# Editing a minibinder against a SAM-dependent methyltransferase

The target was a SAM-dependent methyltransferase from Pseudomonadota.

Target sequence: MLTWPAPERNKEPILRVLRPALPARGRVLEIASGTGQHVAHFAAATPQLTWLPSDPERRHRESIQARIEASGLANIASPLDLDVRVRPWPIGHAEAMVCINMIHIAPWQATLALLDEGAKLLPAGGLLYLYGPFRRQGRHTAPSNEAFDADLKRQDPAWGVRNLEDVAAEAATRGFSLQDVVPMPANNLSVLFRAGAGAPAGNASPTQAGGAVAGRGGGGR

Starting binder sequence: SFSDLSVDNFLKNVILYNEYLKLVPEENKEKLDEEQEKAEILILANYERFKRKLEETDKTEEELAEEMIESQQESLQIFIDAVEEILENQ

Folding the sequences together gives this model.
């Protein structure tokens, strides 16, 4: 069972922002769950929700599974083998989606895939929660994030700290609205998106009337 | 095998990170919160990237590991420098 110091330090600050934004009931998909330290903490705090951890790395899924067993928690499912870029995803519905520290250690296409599949997965008003470092208006929010961005790009030129406005623009084309941007410790942000009412019948225009408002009646909980 | 080599490199980075972190008194570790988070991300990301590069290239495990180890050591050096600065200012 793998354990890192940083998740132990940031899990409470994240939960403080995340918990009030989560739905009253249902399933929450976690993308790139890593060691399972976050999902275990969140599940303990939200017994009314079922958490679906996931990670493309087998060793992480083994750590997640061991942590589930050690916790005695009944509201965490076995981890999915899920790489955001490998479609179709093995899951078709969740009330919320949580992704911590993934989009900057992956190519931009991973962000696009996350948004594409998130728009299909989430009901109207469903939460997409992102956490990590971001640029804002094309600029780093701290010199330490600029240095980190350079390190990421040395590892892989497709990696990097994403510009919040670019992520938000791509999210908007898929029906997401940006609800909130919350400053976090270590020069990170919590970024909260809400899924729009879907119009899945081949919508290619934002001005298209038919099917544009297919909102779920369950938004009230 | 690919799994063994990538695990060995990952463990070396984890050991070095922890050895330097141990040098910092507990009351001063908060000063390193950001550097710790970034180092942990980079250590894990290097491990995952090494695995992907083996699948995407015709290089041997040994050829790729040599390239990746040098890059990983440079990335970890930022964390090491931050620790040494704290120790020098005590």

All structures, and all verdicts on whether an edit strengthened, weakened or preserved binding, were computed rather than measured.

## Trial 1

Phe10Leu probably made no difference to predicted binding. In the binder's first helix, Phe10 had packed against target Trp4, which the smaller leucine only grazed. Binder Val7 picked up a contact with target Arg59, and binder Gln36 shifted its packing from target Arg9 to Pro5. The aromatic ring seemed dispensable, but the starting design remained the parent.

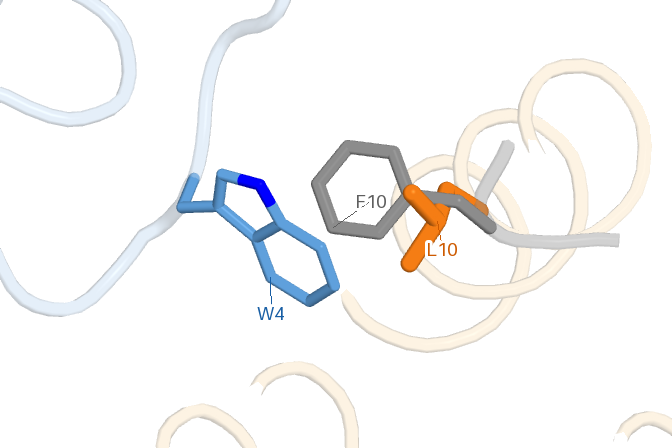
Phe10Leu near target Trp4, with the old binder overlaid on the new pose; in the close-ups, old side chains are gray, new ones orange and target residues blue. In every panel, a dashed line is a polar contact in that particular model; the text follows the consensus of the predictions, so the two can differ.

## Trial 2

The short version for Phe10Ala + Asn46Ile + Glu48Arg: much better predicted binding. In the second helix, Glu48 had sat near target Glu57, pairing two negative charges. Arginine removed that pairing while only brushing target Ala32 and Ile105. Ile46 packed against target Gln155, where asparagine had hydrogen-bonded, and Ala10 let go of target Trp4.

Relief of repulsion plausibly helped, although no edit was tested alone. This design became the parent, despite losing the salt bridge from binder Lys51 to target Glu57.

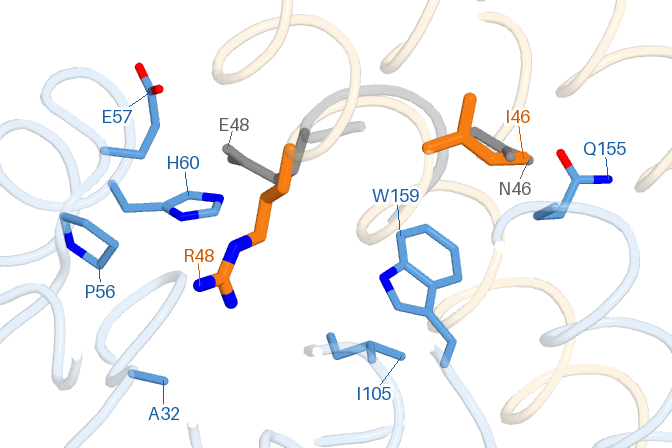
Glu48Arg and Asn46Ile, with target residues including Ala32, Glu57, Ile105 and Gln155.

## Trial 3

Val7Asp + Leu11Lys + Leu44Lys + Arg49Lys had no appreciable effect on predicted binding. Val7, Leu11 and Leu44 had all packed on target Trp4. In a shifted pose, Asp7 formed a salt bridge with target Arg58, Lys11 skimmed target Leu2, and Lys44 lay against target His60 and Ile105. Lys49 still packed on target Gln155, but lacked arginine's hydrogen bonds to it and its contact with target Trp159. Gains and losses may have cancelled, and the parent was kept.

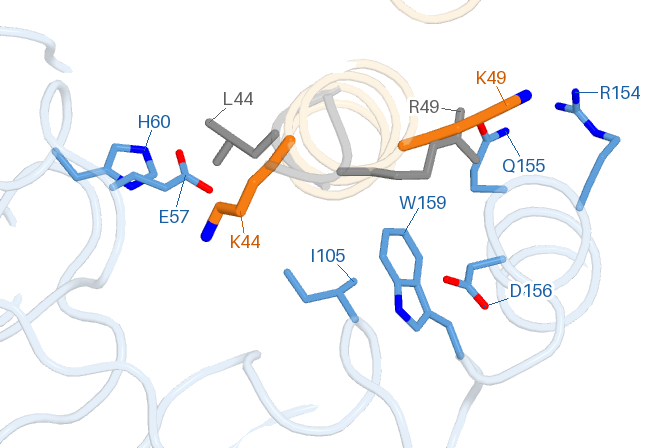
Arg49Lys and Leu44Lys, with target residues including His60, Ile105, Gln155 and Trp159.

## Trial 4

Here was the takeaway for Asp33Gln: predicted binding deteriorated sharply. Both residues packed against target Arg9 and made a backbone hydrogen bond with it, so the local contacts explained little. Glutamine is neutral, however, and probably gave up an attraction to the positive arginine, with which Asp33 had formed a salt bridge in the starting design. Farther away, binder Ile46 and Ser71 lost touch with target Gln155. Asp33 stayed.

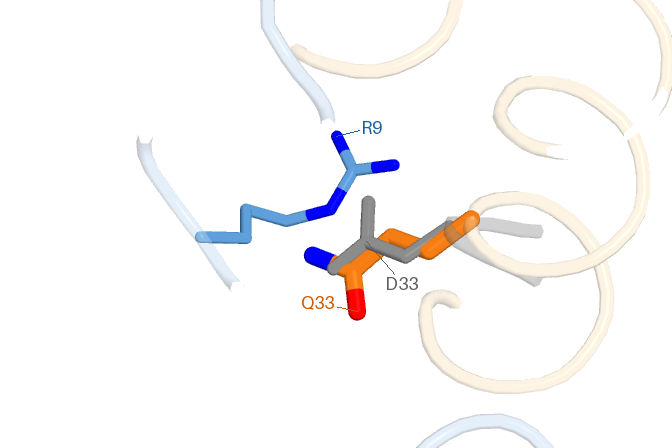
Asp33Gln beside target Arg9.

## Trial 5

When it came to Glu34Phe + Gln36Leu + Glu40Met + Ser71Asn, modelled binding got far worse. The complex could not be placed reliably, leaving only the parent's contacts as clues. Binder Glu34 had hydrogen-bonded to target Ser144 and Asn187, Gln36 to target Arg9, Glu40 to the backbone of target Ala6, and Ser71 to target Gln155. Hydrophobic side chains at 34, 36 and 40 could not supply such bonds, a possible cause of the drop. The edits were discarded.

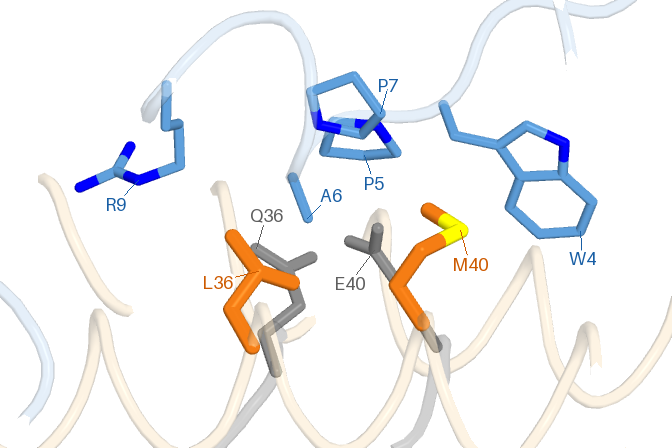
Glu40Met and Gln36Leu, with target Trp4, Pro5, Ala6, Pro7 and Arg9.

## Trial 6

Introducing Leu11Val was predicted to lower binding. Leucine had reached from the first helix to target Trp4, whereas valine made no lasting contact, probably because it was too short. Binder Arg52 also came close to target Arg85, another positive charge. The parent kept its leucine.

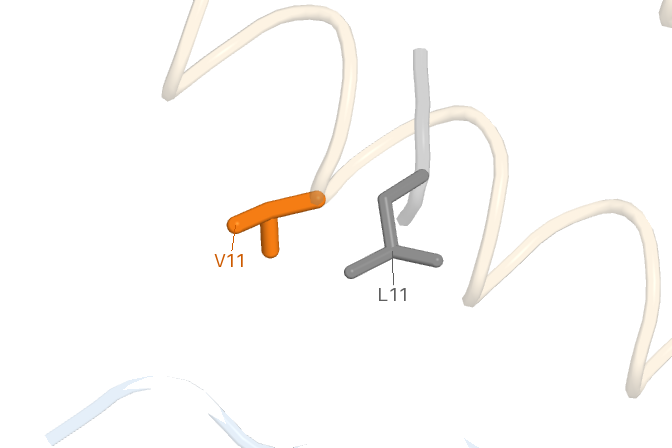
Leu11Val, with the old binder overlaid on the new pose and no target residue near enough to draw.

## Trial 7

Leu42Lys + Ile43Leu + Ile46Leu was expected to impair binding severely. Lys42 kept leucine's contact with target Leu152, packed on target Phe148 and formed a salt bridge with target Asp151. Leu43 sat more closely against target Trp4 than isoleucine had, while Leu46 lost the packing on target Gln155.

The added contacts did not explain the result. A charge beside hydrophobic residues may have cost more than its salt bridge repaid, or the loss at 46 may have mattered. None of the edits was kept.

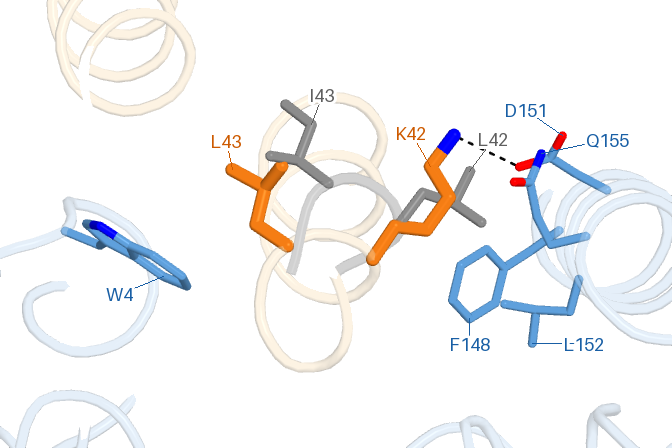
Leu42Lys and Ile43Leu, with target Trp4, Phe148, Asp151, Leu152 and Gln155.

## Trial 8

The short version for Asp4Glu + Glu37Asn + Glu40Ala + Arg49Gln: much worse modelled binding. No dependable pose emerged. In the parent, binder Glu37 had hydrogen-bonded to target Asn188, and Glu40 had lain along target Trp4, Pro5 and Ala6. Shortening both could have undone the middle of the interface. Binder Asp4 and Arg49 had also touched the target, at Arg59 and at Gln155 and Trp159 respectively, so the cause remained uncertain. The parent stood.

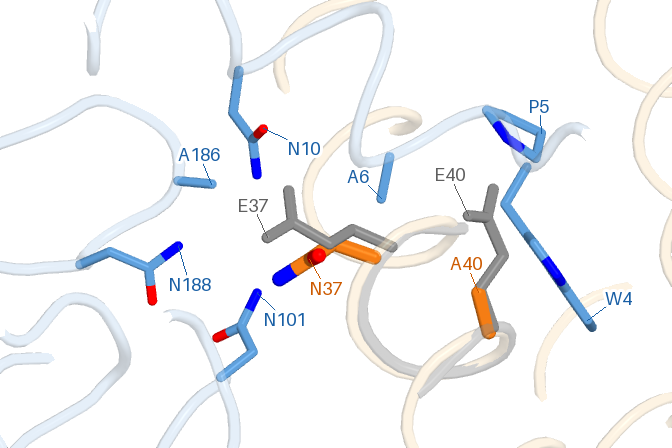
Glu37Asn and Glu40Ala, with target residues including Trp4, Pro5, Ala6 and Asn188.

## Trial 9

Asp4Leu + Gln36Arg + Glu40Pro greatly weakened predicted binding. Again, the binder had no trustworthy placement. Leucine removed a negative charge beside target Arg59, and arginine put a positive charge where Gln36 had hydrogen-bonded to target Arg9. Proline could not reproduce Glu40's side-chain bond to target Ala6, and may also have distorted the second helix. Any of these could have contributed, and all were dropped.

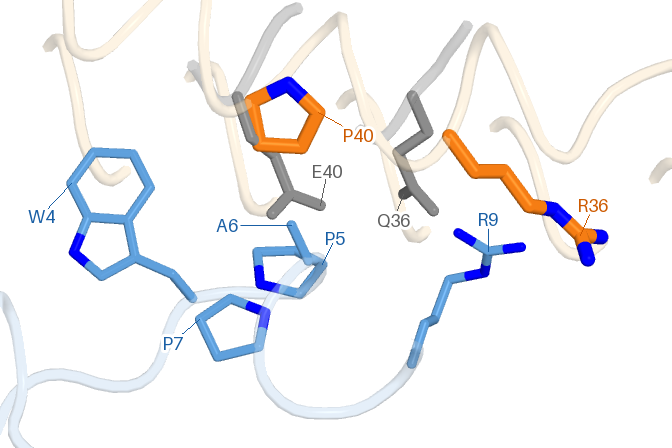
Glu40Pro and Gln36Arg, with target Trp4, Pro5, Ala6, Pro7 and Arg9.

## Trial 10

Here was the takeaway for Ile46Leu + Arg49Phe + Lys51Ala + Arg52Ile: computed binding fell steeply. Phe49 kept arginine's packing on target Trp159 but lost its hydrogen bonds to target Gln155, which Leu46 now hardly reached. Ala51 gave up the contact with target Glu57, and Ile52 lost a faint one with target Asp156 and Trp159.

Binder Lys53 gained a salt bridge to Asp156 and a hydrogen bond to the Gln155 backbone, apparently too little compensation. Stripping positive charges from beside acidic target residues may have hurt. The parent was retained.

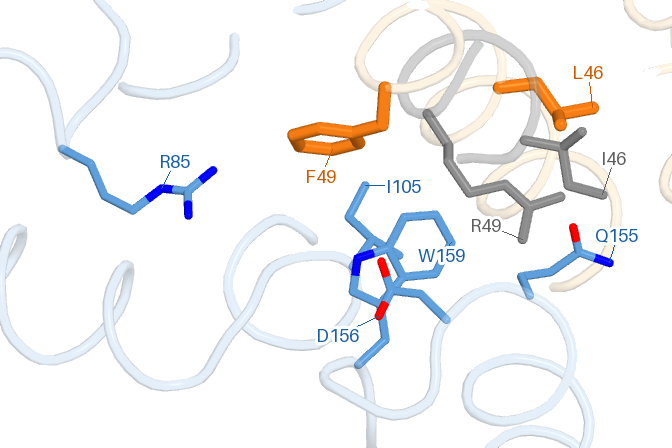
Arg49Phe and Ile46Leu, with target residues including Gln155, Asp156 and Trp159.

## Trial 11

As for Asp4Gln + Leu42Asn + Arg49Asn, binding was expected to get far worse. Each position loosened its hold. Gln4 scarcely met target Arg59, and Asn42 traded leucine's packing on target Leu152 for glancing contacts. Asn49 touched target Trp159 but no longer bonded to target Gln155. Asparagine was plausibly too polar for 42 and too short for 49, though the effects could not be separated. Nothing was carried forward.

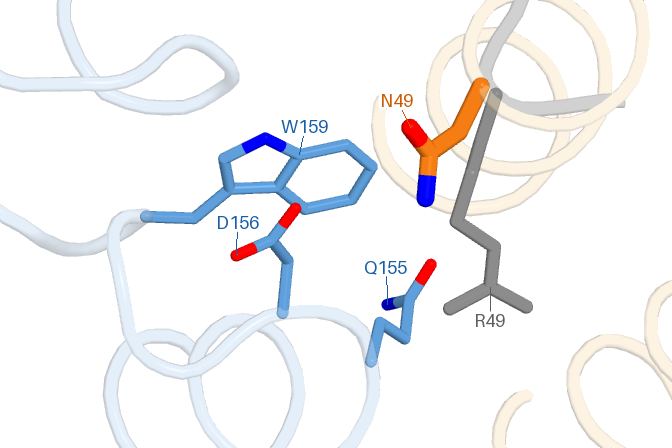
Arg49Asn, with target Gln155, Asp156 and Trp159.

## Trial 12

Introducing Leu11Asp lowered predicted binding. Aspartate hydrogen-bonded to target Trp4 and packed on target Leu2, but this apparently did not replace leucine's hydrophobic contact with the tryptophan. Valine had also fared worse, while lysine had been tolerated alongside other edits. Together, these results suggested that position 11 preferred a longer side chain with more hydrocarbon. Leu11 stayed.

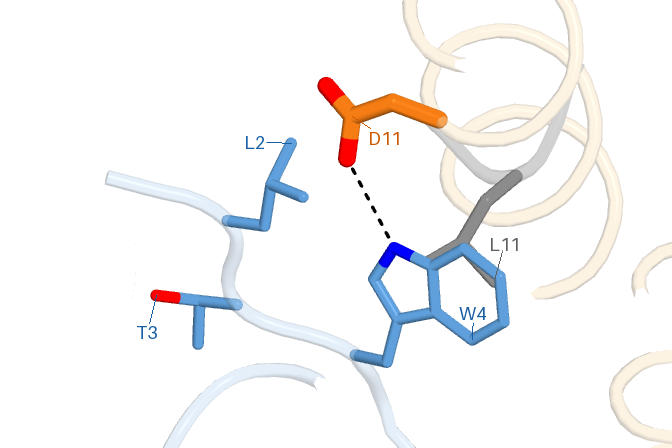
Leu11Asp, with target Leu2, Thr3 and Trp4, and the old binder overlaid on the new pose.

## Trial 13

Asp8His was predicted to improve binding. Asp8 had formed a salt bridge with target Arg59, whereas histidine made no persistent target contact, so the site itself offered no explanation. Elsewhere in the first helix, binder Ser3 gained a hydrogen bond to Arg59, Asn13 packed on target Trp4, and Tyr17 packed on target Pro5. The helix may have settled more favorably without the salt bridge. This design became the parent.

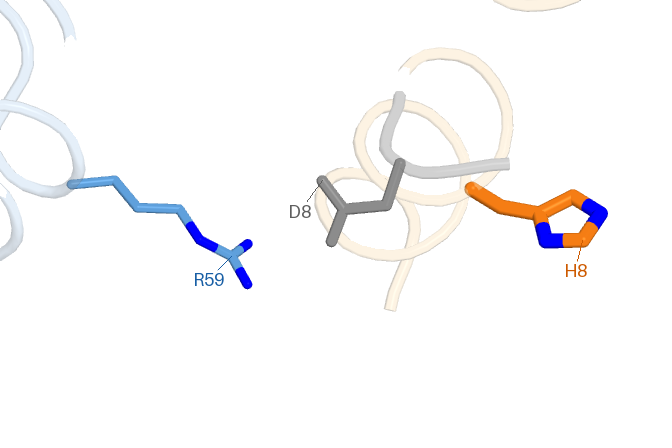
Asp8His near target Arg59.

## Trial 14

The short version for Ala10Leu + Ile43Met + Tyr47Leu + Thr60Ser: far weaker predicted binding. Leu10 packed on target Trp4, as alanine did in this parent, while Met43 had less contact with it than isoleucine. Leu47 lost tyrosine's packing on target Glu57. Binder position 60, in a loop, had no steady contact either way.

Binder Tyr17 also lost its contacts with target Pro5 and Arg9. Losing both tyrosines' contributions may have outweighed a regained salt bridge between binder Lys51 and target Glu57. The edits were set aside.

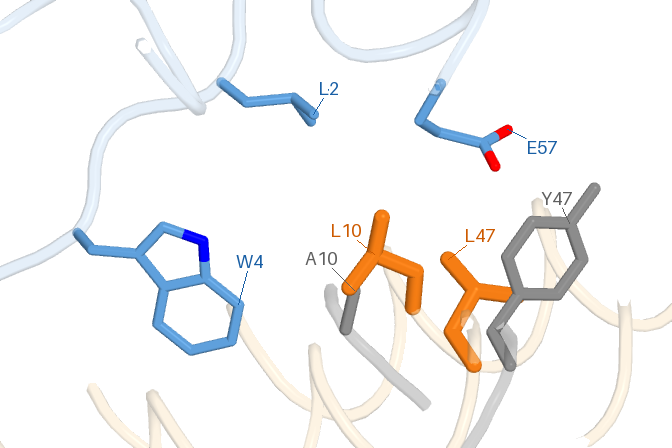
Ala10Leu and Tyr47Leu, with target Leu2, Trp4 and Glu57, and the old binder overlaid on the new pose.

## Trial 15

Ser6Tyr + Ala45Gly + Arg49Lys + Ser71Ala improved modelled binding. Where serine had made no regular contact, Tyr6 hydrogen-bonded to target Trp4 and His60 and packed against the latter. Lys49 preserved arginine's bond to the backbone of target Gln155 and its packing on target Trp159. Gly45 loosened the contact with target Ile105 and Trp159, and Ala71 gave up a hydrogen bond to Gln155.

Tyrosine's reach and hydroxyl group offered a plausible explanation, but no variant isolated it. All four edits were kept.

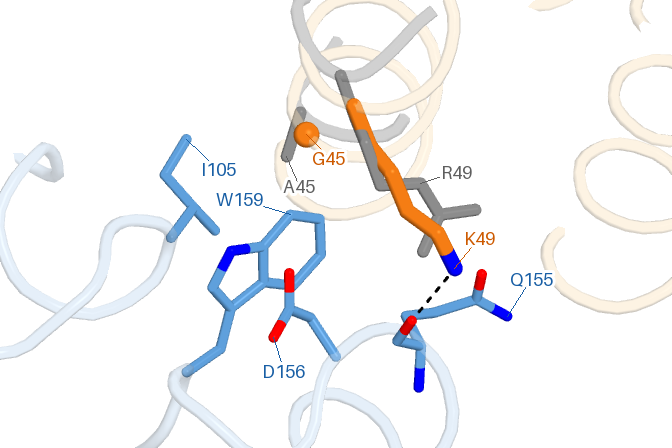
Arg49Lys and Ala45Gly, with target Ile105, Gln155, Asp156 and Trp159.

## The best design and what the target wants

The best design came from trial 15 and was predicted to bind far better than the start. It carried Ser6Tyr + Asp8His + Phe10Ala + Ala45Gly + Asn46Ile + Glu48Arg + Arg49Lys + Ser71Ala.

Final binder sequence: SFSDLYVHNALKNVILYNEYLKLVPEENKEKLDEEQEKAEILILGIYRKFKRKLEETDKTEEELAEEMIEAQQESLQIFIDAVEEILENQ

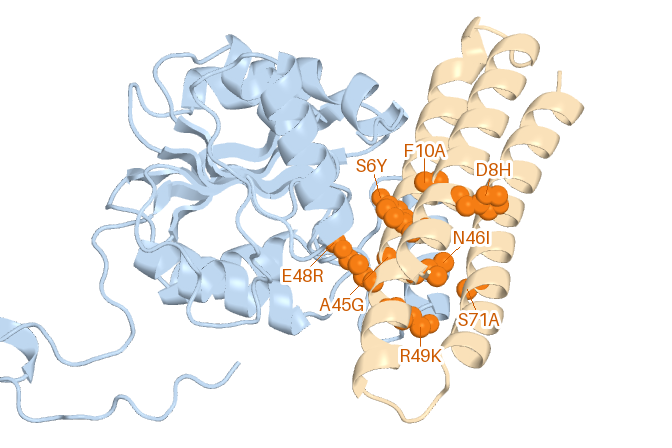
The final complex, with the target pale blue, the binder pale orange and side chains that differ from the start as orange spheres.

In the binder's first helix, the predictions favored leucine at 11 against target Trp4, over valine or aspartate, and histidine over aspartate at 8. Tyr6 belonged to an improving combination, while position 10 needed no large ring.

The second helix carried most of the interface. Its clearest preference was for aspartate over glutamine at 33, beside target Arg9. The predictions also favored keeping polar Glu34, Gln36, Glu37 and Glu40 for hydrogen bonding, and hydrophobic Leu42 against target Phe148 and Leu152, although these were only changed in groups.

Farther along, the better designs had Ile46 against target Gln155, Tyr47 against target Glu57, and arginine at 48, which ended in a salt bridge with target Asp55. Position 49 appeared to want a long, positive side chain, arginine or lysine, that could reach the backbone of target Gln155.

The predictions argued against an acid near target Glu57, against replacing Glu40, and against trading hydrophobic packing for a polar contact at 11 or 42. An extra salt bridge or hydrogen bond was not, by itself, a sign of a better design.